The starting design was a 65-residue minibinder set against a bacterial DUF3887 domain-containing protein. Its short strand lay along a strand of the target, while its two helices covered a neighbouring target helix.

Target sequence: MRKIIFVLLWLIPQFSLAGELQTTKEAKELSENIVGYFIKADFKKGLELAKPFWPLPEVEIDGLANQIATQWPVVQQRFGKATGKEFVREESIGKSFVRYYYLHKFENHSLLWRFTFYKPLNTWKINGIQYIDDFDYLFESRN

Starting binder: SKPKLFISTNPREALTEEAYERLMERLREALREDGFSEEEVEEFMEEHSGIYEEYREQIREYQKQ

Backbone model:
Amino acid sequence: MRKIIFVLLWLIPQFSLAGELQTTKEAKELSENIVGYFIKADFKKGLELAKPFWPLPEVEIDGLANQIATQWPVVQQRFGKATGKEFVREESIGKSFVRYYYLHKFENHSLLWRFTFYKPLNTWKINGIQYIDDFDYLFESRN
Amino acid sequence: SKPKLFISTNPREALTEEAYERLMERLREALREDGFSEEEVEEFMEEHSGIYEEYREQIREYQKQ
Repeated sequence: MRKIIFVLLWLIPQFSLAGELQTTKEAKELSENIVGYFIKADFKKGLELAKPFWPLPEVEIDGLANQIATQWPVVQQRFGKATGKEFVREESIGKSFVRYYYLHKFENHSLLWRFTFYKPLNTWKINGIQYIDDFDYLFESRN
Repeated sequence: SKPKLFISTNPREALTEEAYERLMERLREALREDGFSEEEVEEFMEEHSGIYEEYREQIREYQKQ
């Protein structure tokens, strides 16, 4: 008589992204995910993703989200509805700064979101989130 | 080139009454540039007044500190 005991060992995936960005790949993925919310006009959710990695008081980040949301009806009036996102380019300064540029596409126009990250020690932090609506600078700096 | 935006993405500058007033005037100006009459501008602004008041209340709360 043989007894077989099944021991089911569950490896629970650890969510390891909370609070620290170890690589530039993670920083780029964060930037893309934030823009993913921005193209849905969900600036609060997009900037909630930023909060763990942006060394600013949360109230200031919330203020930014509300300022953008306040403008959005006029933006949609001018540009039409959002149609998607597109990665444009990466830039770096030495080993401590990296930038990611994403198009925020609308029916009639586009915006560009610029995410700047800084590595003071071993992990990356958000240094800035900016928009660009004049693209001449990008064409002039294609070297 | 002409449909410029006026979004400030500097968080420290976003939480001032000056930023709010400048934004409100710029929104009105943008609608006028797009061909809205003054009546249409005020109707548009009133339609979205809930969003504007939420932002202004956030500024007031921040500046009480």

The binder's Leu5 and Ile7 made backbone hydrogen bonds to the target's Tyr131. Its Leu27, Leu31 and Phe44 gathered around target Val74, and its Glu33 and Asp34 formed salt bridges with target Arg78. All structures and binding effects described here were computed, and however plausible, they are not measurements.

The first trial, R12K/Y55H, scored above the start and became the working design. Lys12 mostly gave up the arginine's contact with target Glu60. On the binder's second helix, His55 stayed against the target's Asn66 and Gln67 but hydrogen-bonded to Thr70 instead of Gln67. A smaller polar group may have suited this polar patch, though neither swap was tested alone.

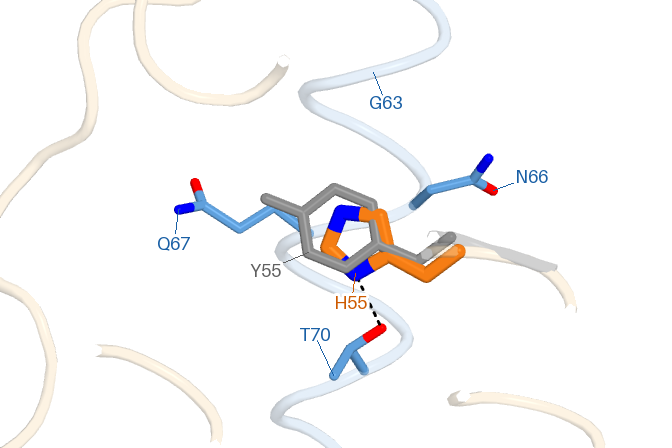
Y55H beside the target's Gly63, Asn66, Gln67 and Thr70, with the old side chain gray, the new one orange and target residues blue. The close-ups each come from a single predicted structure, whose polar contacts are dashed; only those that persist from model to model count as bonds in the text.

L15V/F36A scored about level with the working design and was not kept. Both swaps shortened loop side chains: Val15 retained target Glu60 but lost Val59 and Gly63, and Ala36 no longer reached target Gln77. Those contacts seemed dispensable, or were offset by new packing nearby.

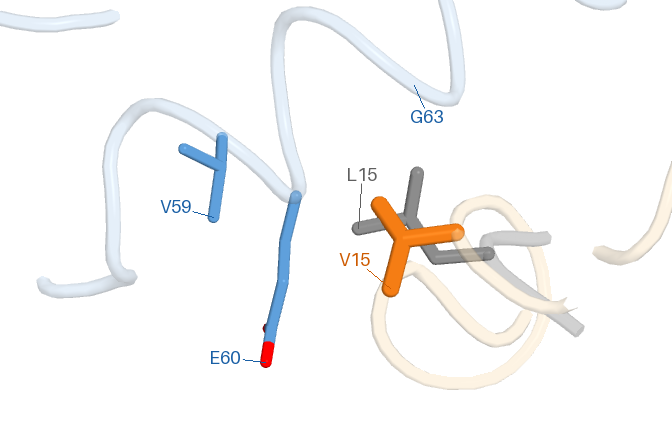
L15V with the target's Val59, Glu60 and Gly63.

F6Y left the score essentially unchanged and was set aside. This strand residue's backbone hydrogen bond moved from the target's Tyr131 to Gln71, and the added hydroxyl found no evident partner.

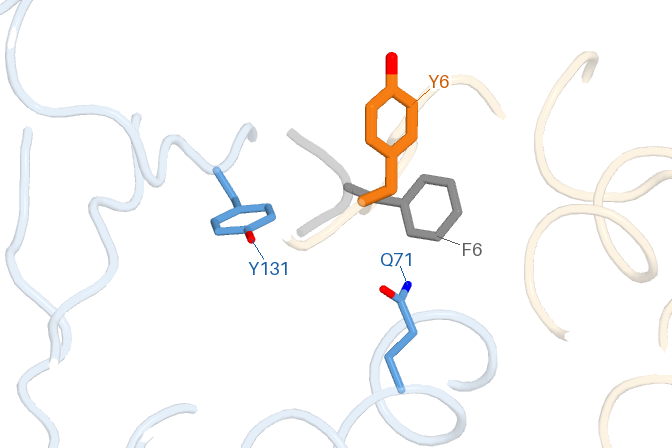
F6Y with the target's Gln71 and Tyr131.

The pair L5F/T9S also scored about the same and was dropped. Just before the strand, Phe5 kept the leucine's contacts with target Val75 and Tyr131, exchanging Phe79 for Gln71, Trp72 and Leu111. Just after it, Ser9 only grazed the target, as threonine had.

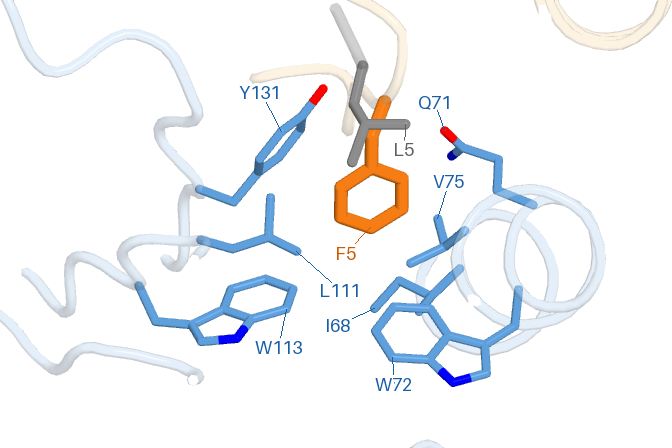
L5F among target residues including Gln71, Trp72, Val75, Leu111 and Tyr131.

With T9I, the score again held steady, and the working design stood. Isoleucine rested against target Gln130, where threonine had made little contact, but a nonpolar group probably had little to gain beside an amide.

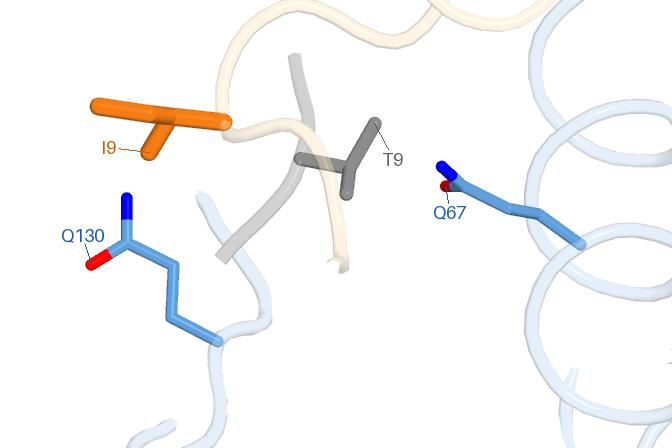
T9I with the target's Gln67 and Gln130.

L15I/L31Y scored far below the working design. Ile15 kept only target Glu60, much as valine had without penalty. On the first helix, Tyr31 still met target Val74, but the binder's Phe44 lost target Pro73. Crowding by the tyrosine was one possible cause.

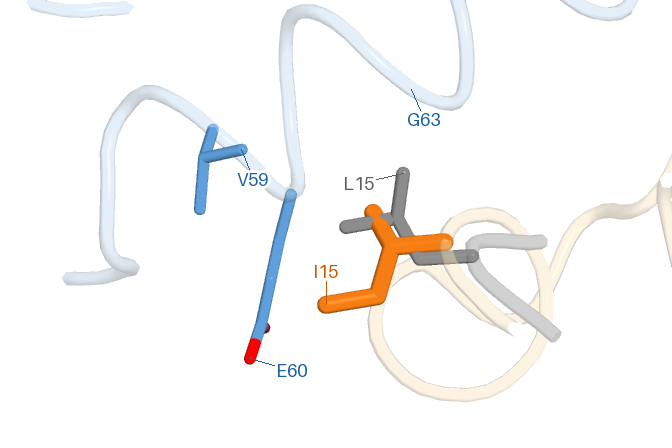
L15I with the target's Val59, Glu60 and Gly63.

L5F/Q58F scored above the working design and replaced it. Phe5 now lay against target Gln71 and Tyr131. On the second helix, Phe58 traded a hydrogen bond to target Asn66 for packing on Val59, Asp62 and Gly63. Glycine leaves room for a ring to lie flat on a helix, which might explain the gain, although the two swaps were not separated.

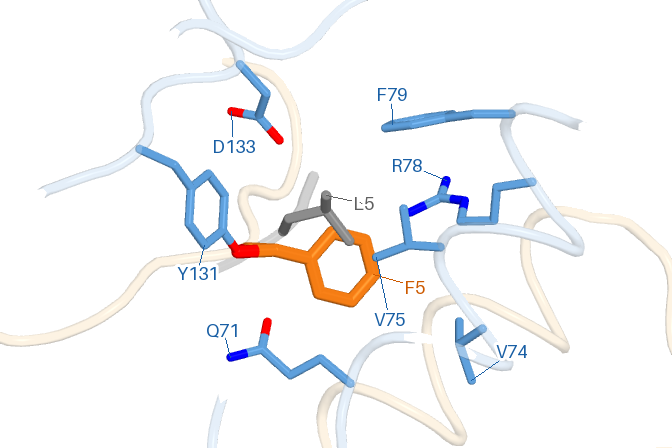
L5F amid target residues including Gln71, Val75, Phe79 and Tyr131.

The next trial, L27A/A30P, scored below this design and was discarded. Leu27 had covered the target's Gln71 and Val74, whereas alanine scarcely reached Val74. Pro30 added a Val74 contact, but proline lacks the backbone NH that a helix needs. Either lost packing or helix strain could have been responsible.

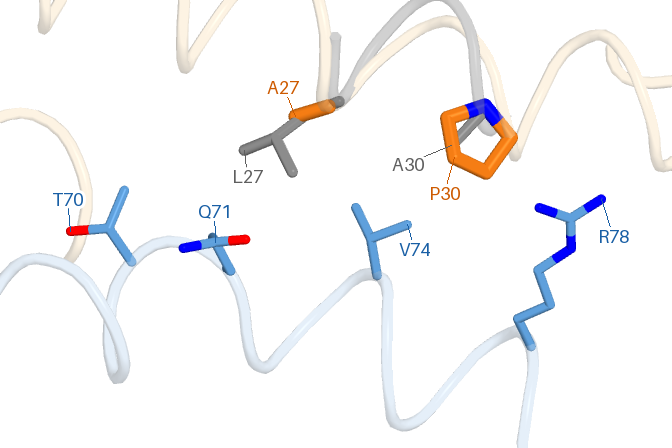
A30P and L27A with the target's Thr70, Gln71, Val74 and Arg78.

F6Y/I7F/T9S/A14Q scored above the working design, and all four swaps were carried forward. Tyr6 touched target Ile132 in place of Tyr131. Phe7 kept the isoleucine's contacts with target Ile68 and Tyr131, lost Trp113, and reached Leu64, Ile129 and Gln130. Ser9 shifted from target Gly128 and Gln130 to Trp54 and Ile129, while Gln14 hydrogen-bonded to target Gln67, which alanine had only brushed.

The binder's Phe5, Phe7 and Ser9 now paired backbone to backbone with the target's Asp133, Tyr131 and Ile129. This regular, sheet-like pairing plausibly drove the improvement, but no single swap could be credited.

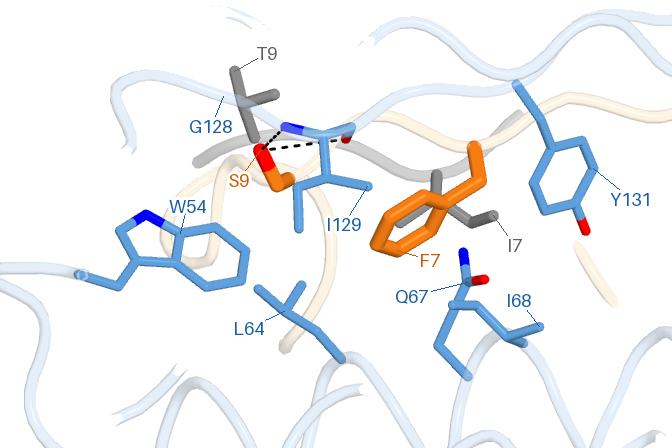
I7F and T9S with target residues including Trp54, Leu64, Ile68, Ile129 and Tyr131.

L15N/L27F/H55N/F58T scored far below the new working design. Asn15 and Thr58 both let go of target Gly63, and Thr58 also lost Val59. Asn55 replaced packing on target Asn66 and Gln67 with a hydrogen bond to Asn66, while Phe27 kept the leucine's partners. Uncovering this end of the target helix may have been costly.

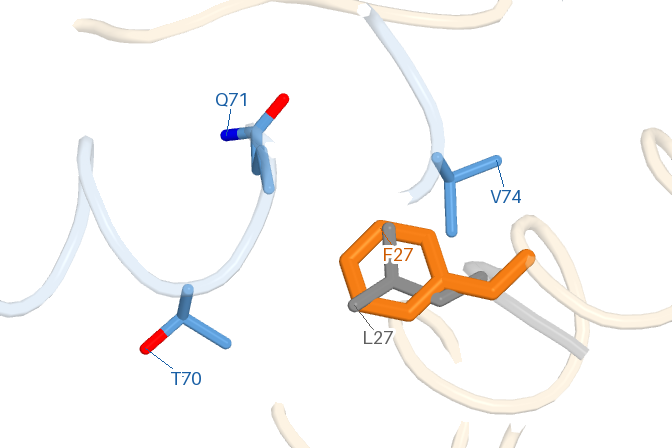
L27F with the target's Thr70, Gln71 and Val74.

K4R/S9G/L31M/F44I scored lower than the working design. Arg4 lost the lysine's salt bridge to target Asp134, and flexible Gly9 lost the serine's hydrogen bonds to target Ile129. Met31 still met target Val74, but Ile44 withdrew from Pro73 and Val74 and hardly touched Gln77. Any of these losses could have mattered.

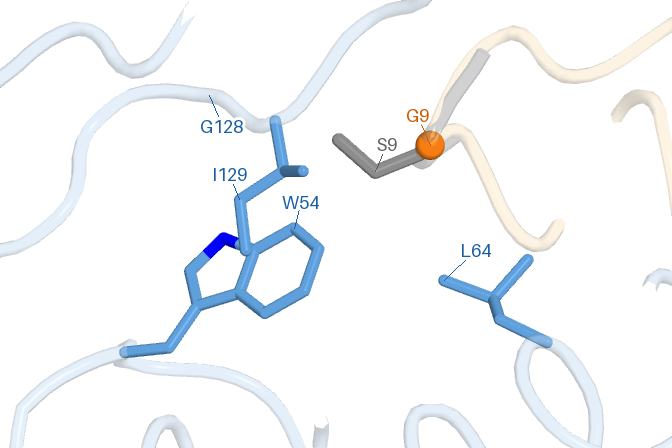
S9G with the target's Trp54, Leu64, Gly128 and Ile129.

F7G/F36S/F44I/I51F came in far below the working design. Gly7 retained a backbone hydrogen bond to target Tyr131 but had no side chain to pack against Leu64, Ile68 and Ile129. Ser36 and Ile44 largely released target Gln77, and Phe51 moved from target Thr70 to Gly63 and Asn66. The missing ring at position 7 was a likely, though unproven, contributor.

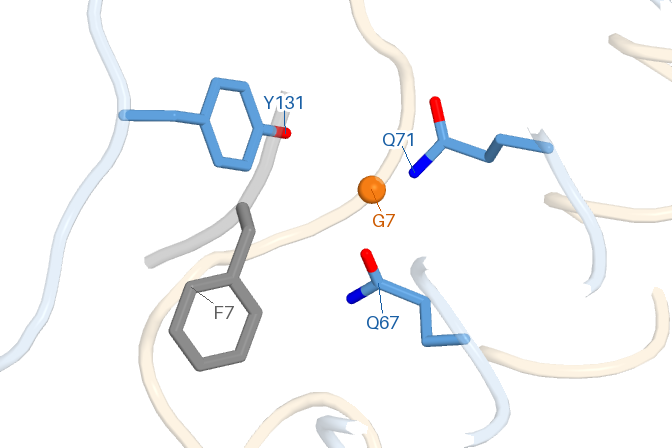
F7G, with the old binder laid onto the new pose, beside the target's Gln67, Gln71 and Tyr131.

L31Y on its own scored below the working design. Tyrosine kept target Val74 and added Gln77, but the binder's Phe36 lost Gln77 and its Phe44 lost Pro73 and Val74. The bulkier ring appeared to displace its neighbours, consistent with the earlier trial containing this swap.

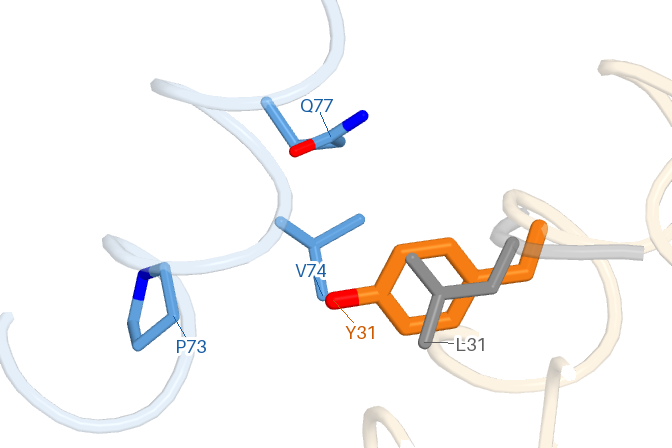
L31Y with the target's Pro73, Val74 and Gln77.

F5L/H55G also scored below the working design. Phe5 had spanned the target's Val74, Val75, Arg78 and Phe79, of which leucine kept only Val75, and the backbone pairing along the strand came apart. Gly55 lost the histidine's packing on target Asn66 and Gln67 and may also have destabilized its own helix.

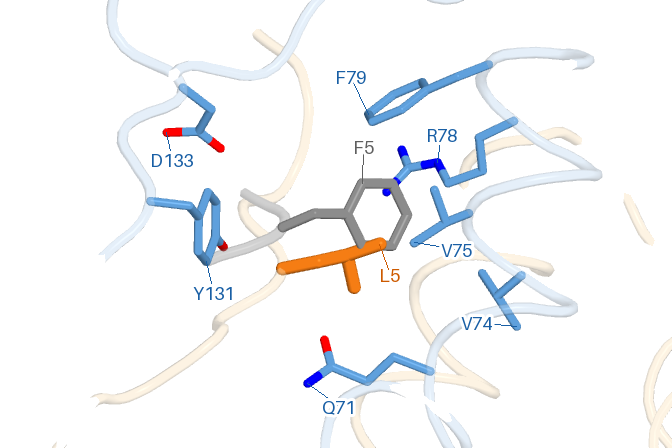
F5L amid target residues including Val74, Val75, Arg78, Phe79 and Asp133.

H55Q scored above the working design and was adopted. Histidine had simply rested on the target's Asn66 and Gln67. Glutamine packed on Asn66 and Thr70 and hydrogen-bonded to both Gln67 and the backbone of Gly63. Its flexible amide probably matched these polar groups better, with a reach that asparagine and glycine lacked.

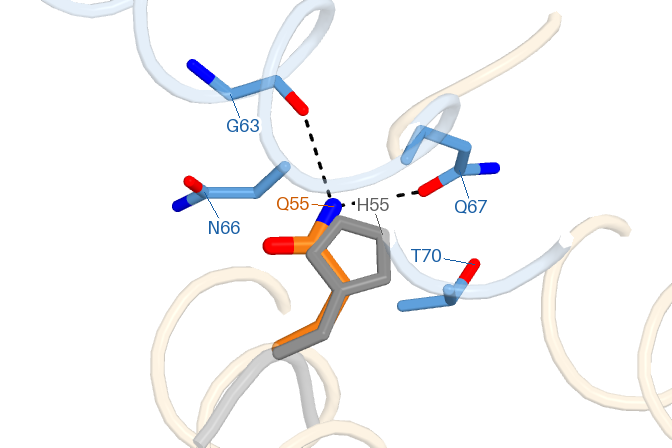
H55Q with the target's Gly63, Asn66, Gln67 and Thr70.

Y6L/E33S/F36T/I51V scored far below the working design. Leu6 exchanged target Gln71 and Ile132 for Tyr131 and Asp133, and neighbouring Phe5 lost its pairing with Asp133. Ser33 gave up the salt bridge to target Arg78, Thr36 lost target Gln77, and Val51 slipped off target Pro73. Since removing the ring at position 36 had been tolerated earlier, the other swaps seemed likelier causes.

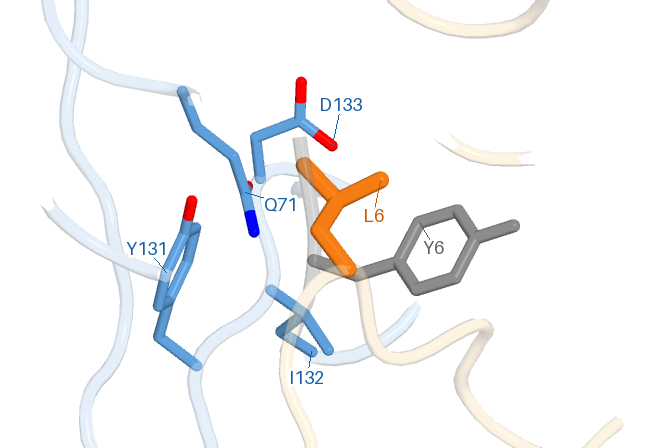
Y6L with the target's Gln71, Tyr131, Ile132 and Asp133.

The best design overall was therefore the one reached with H55Q. It scored far above the start, had a confidently predicted interface, and carried L5F/F6Y/I7F/T9S/R12K/A14Q/Y55Q/Q58F.

Final binder: SKPKFYFSSNPKEQLTEEAYERLMERLREALREDGFSEEEVEEFMEEHSGIYEEQREFIREYQKQ

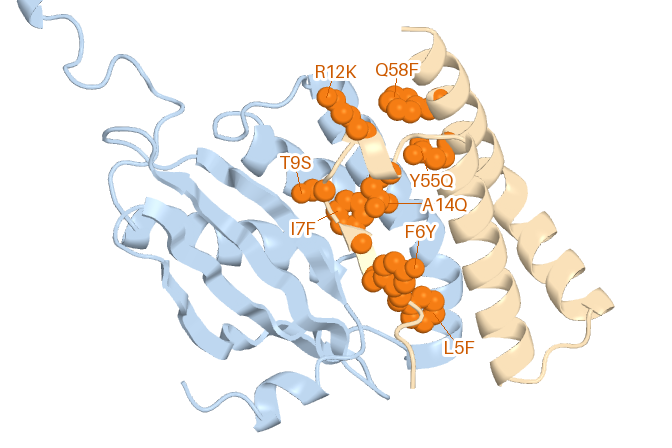
The final complex, with the target pale blue, the binder pale orange and side chains that differ from the start as orange spheres.

Against this target, the predictions favored a binder strand paired with the target's Ile129, Tyr131 and Asp133. The best arrangement had phenylalanine at binder position 5 against target Val75 and Phe79, an aromatic residue at 6, phenylalanine at 7 against target Leu64 and Ile68, and serine at 9. These were gained in combinations, so their individual worth remained uncertain.

Along the target helix, the predictions favored glutamine at binder position 55, the one improvement shown by a lone swap, and a ring at 58 over target Val59 and Gly63. The best design also retained Leu27, Leu31 and Phe44 around target Val74, and acidic residues at 33 and 34 beside target Arg78. The clearest thing to avoid was tyrosine at binder position 31. Glycine at 7, 9 or 55, proline at 30, and smaller side chains at 27, 33, 44 or 58 appeared only in lower-scoring combinations and warranted caution.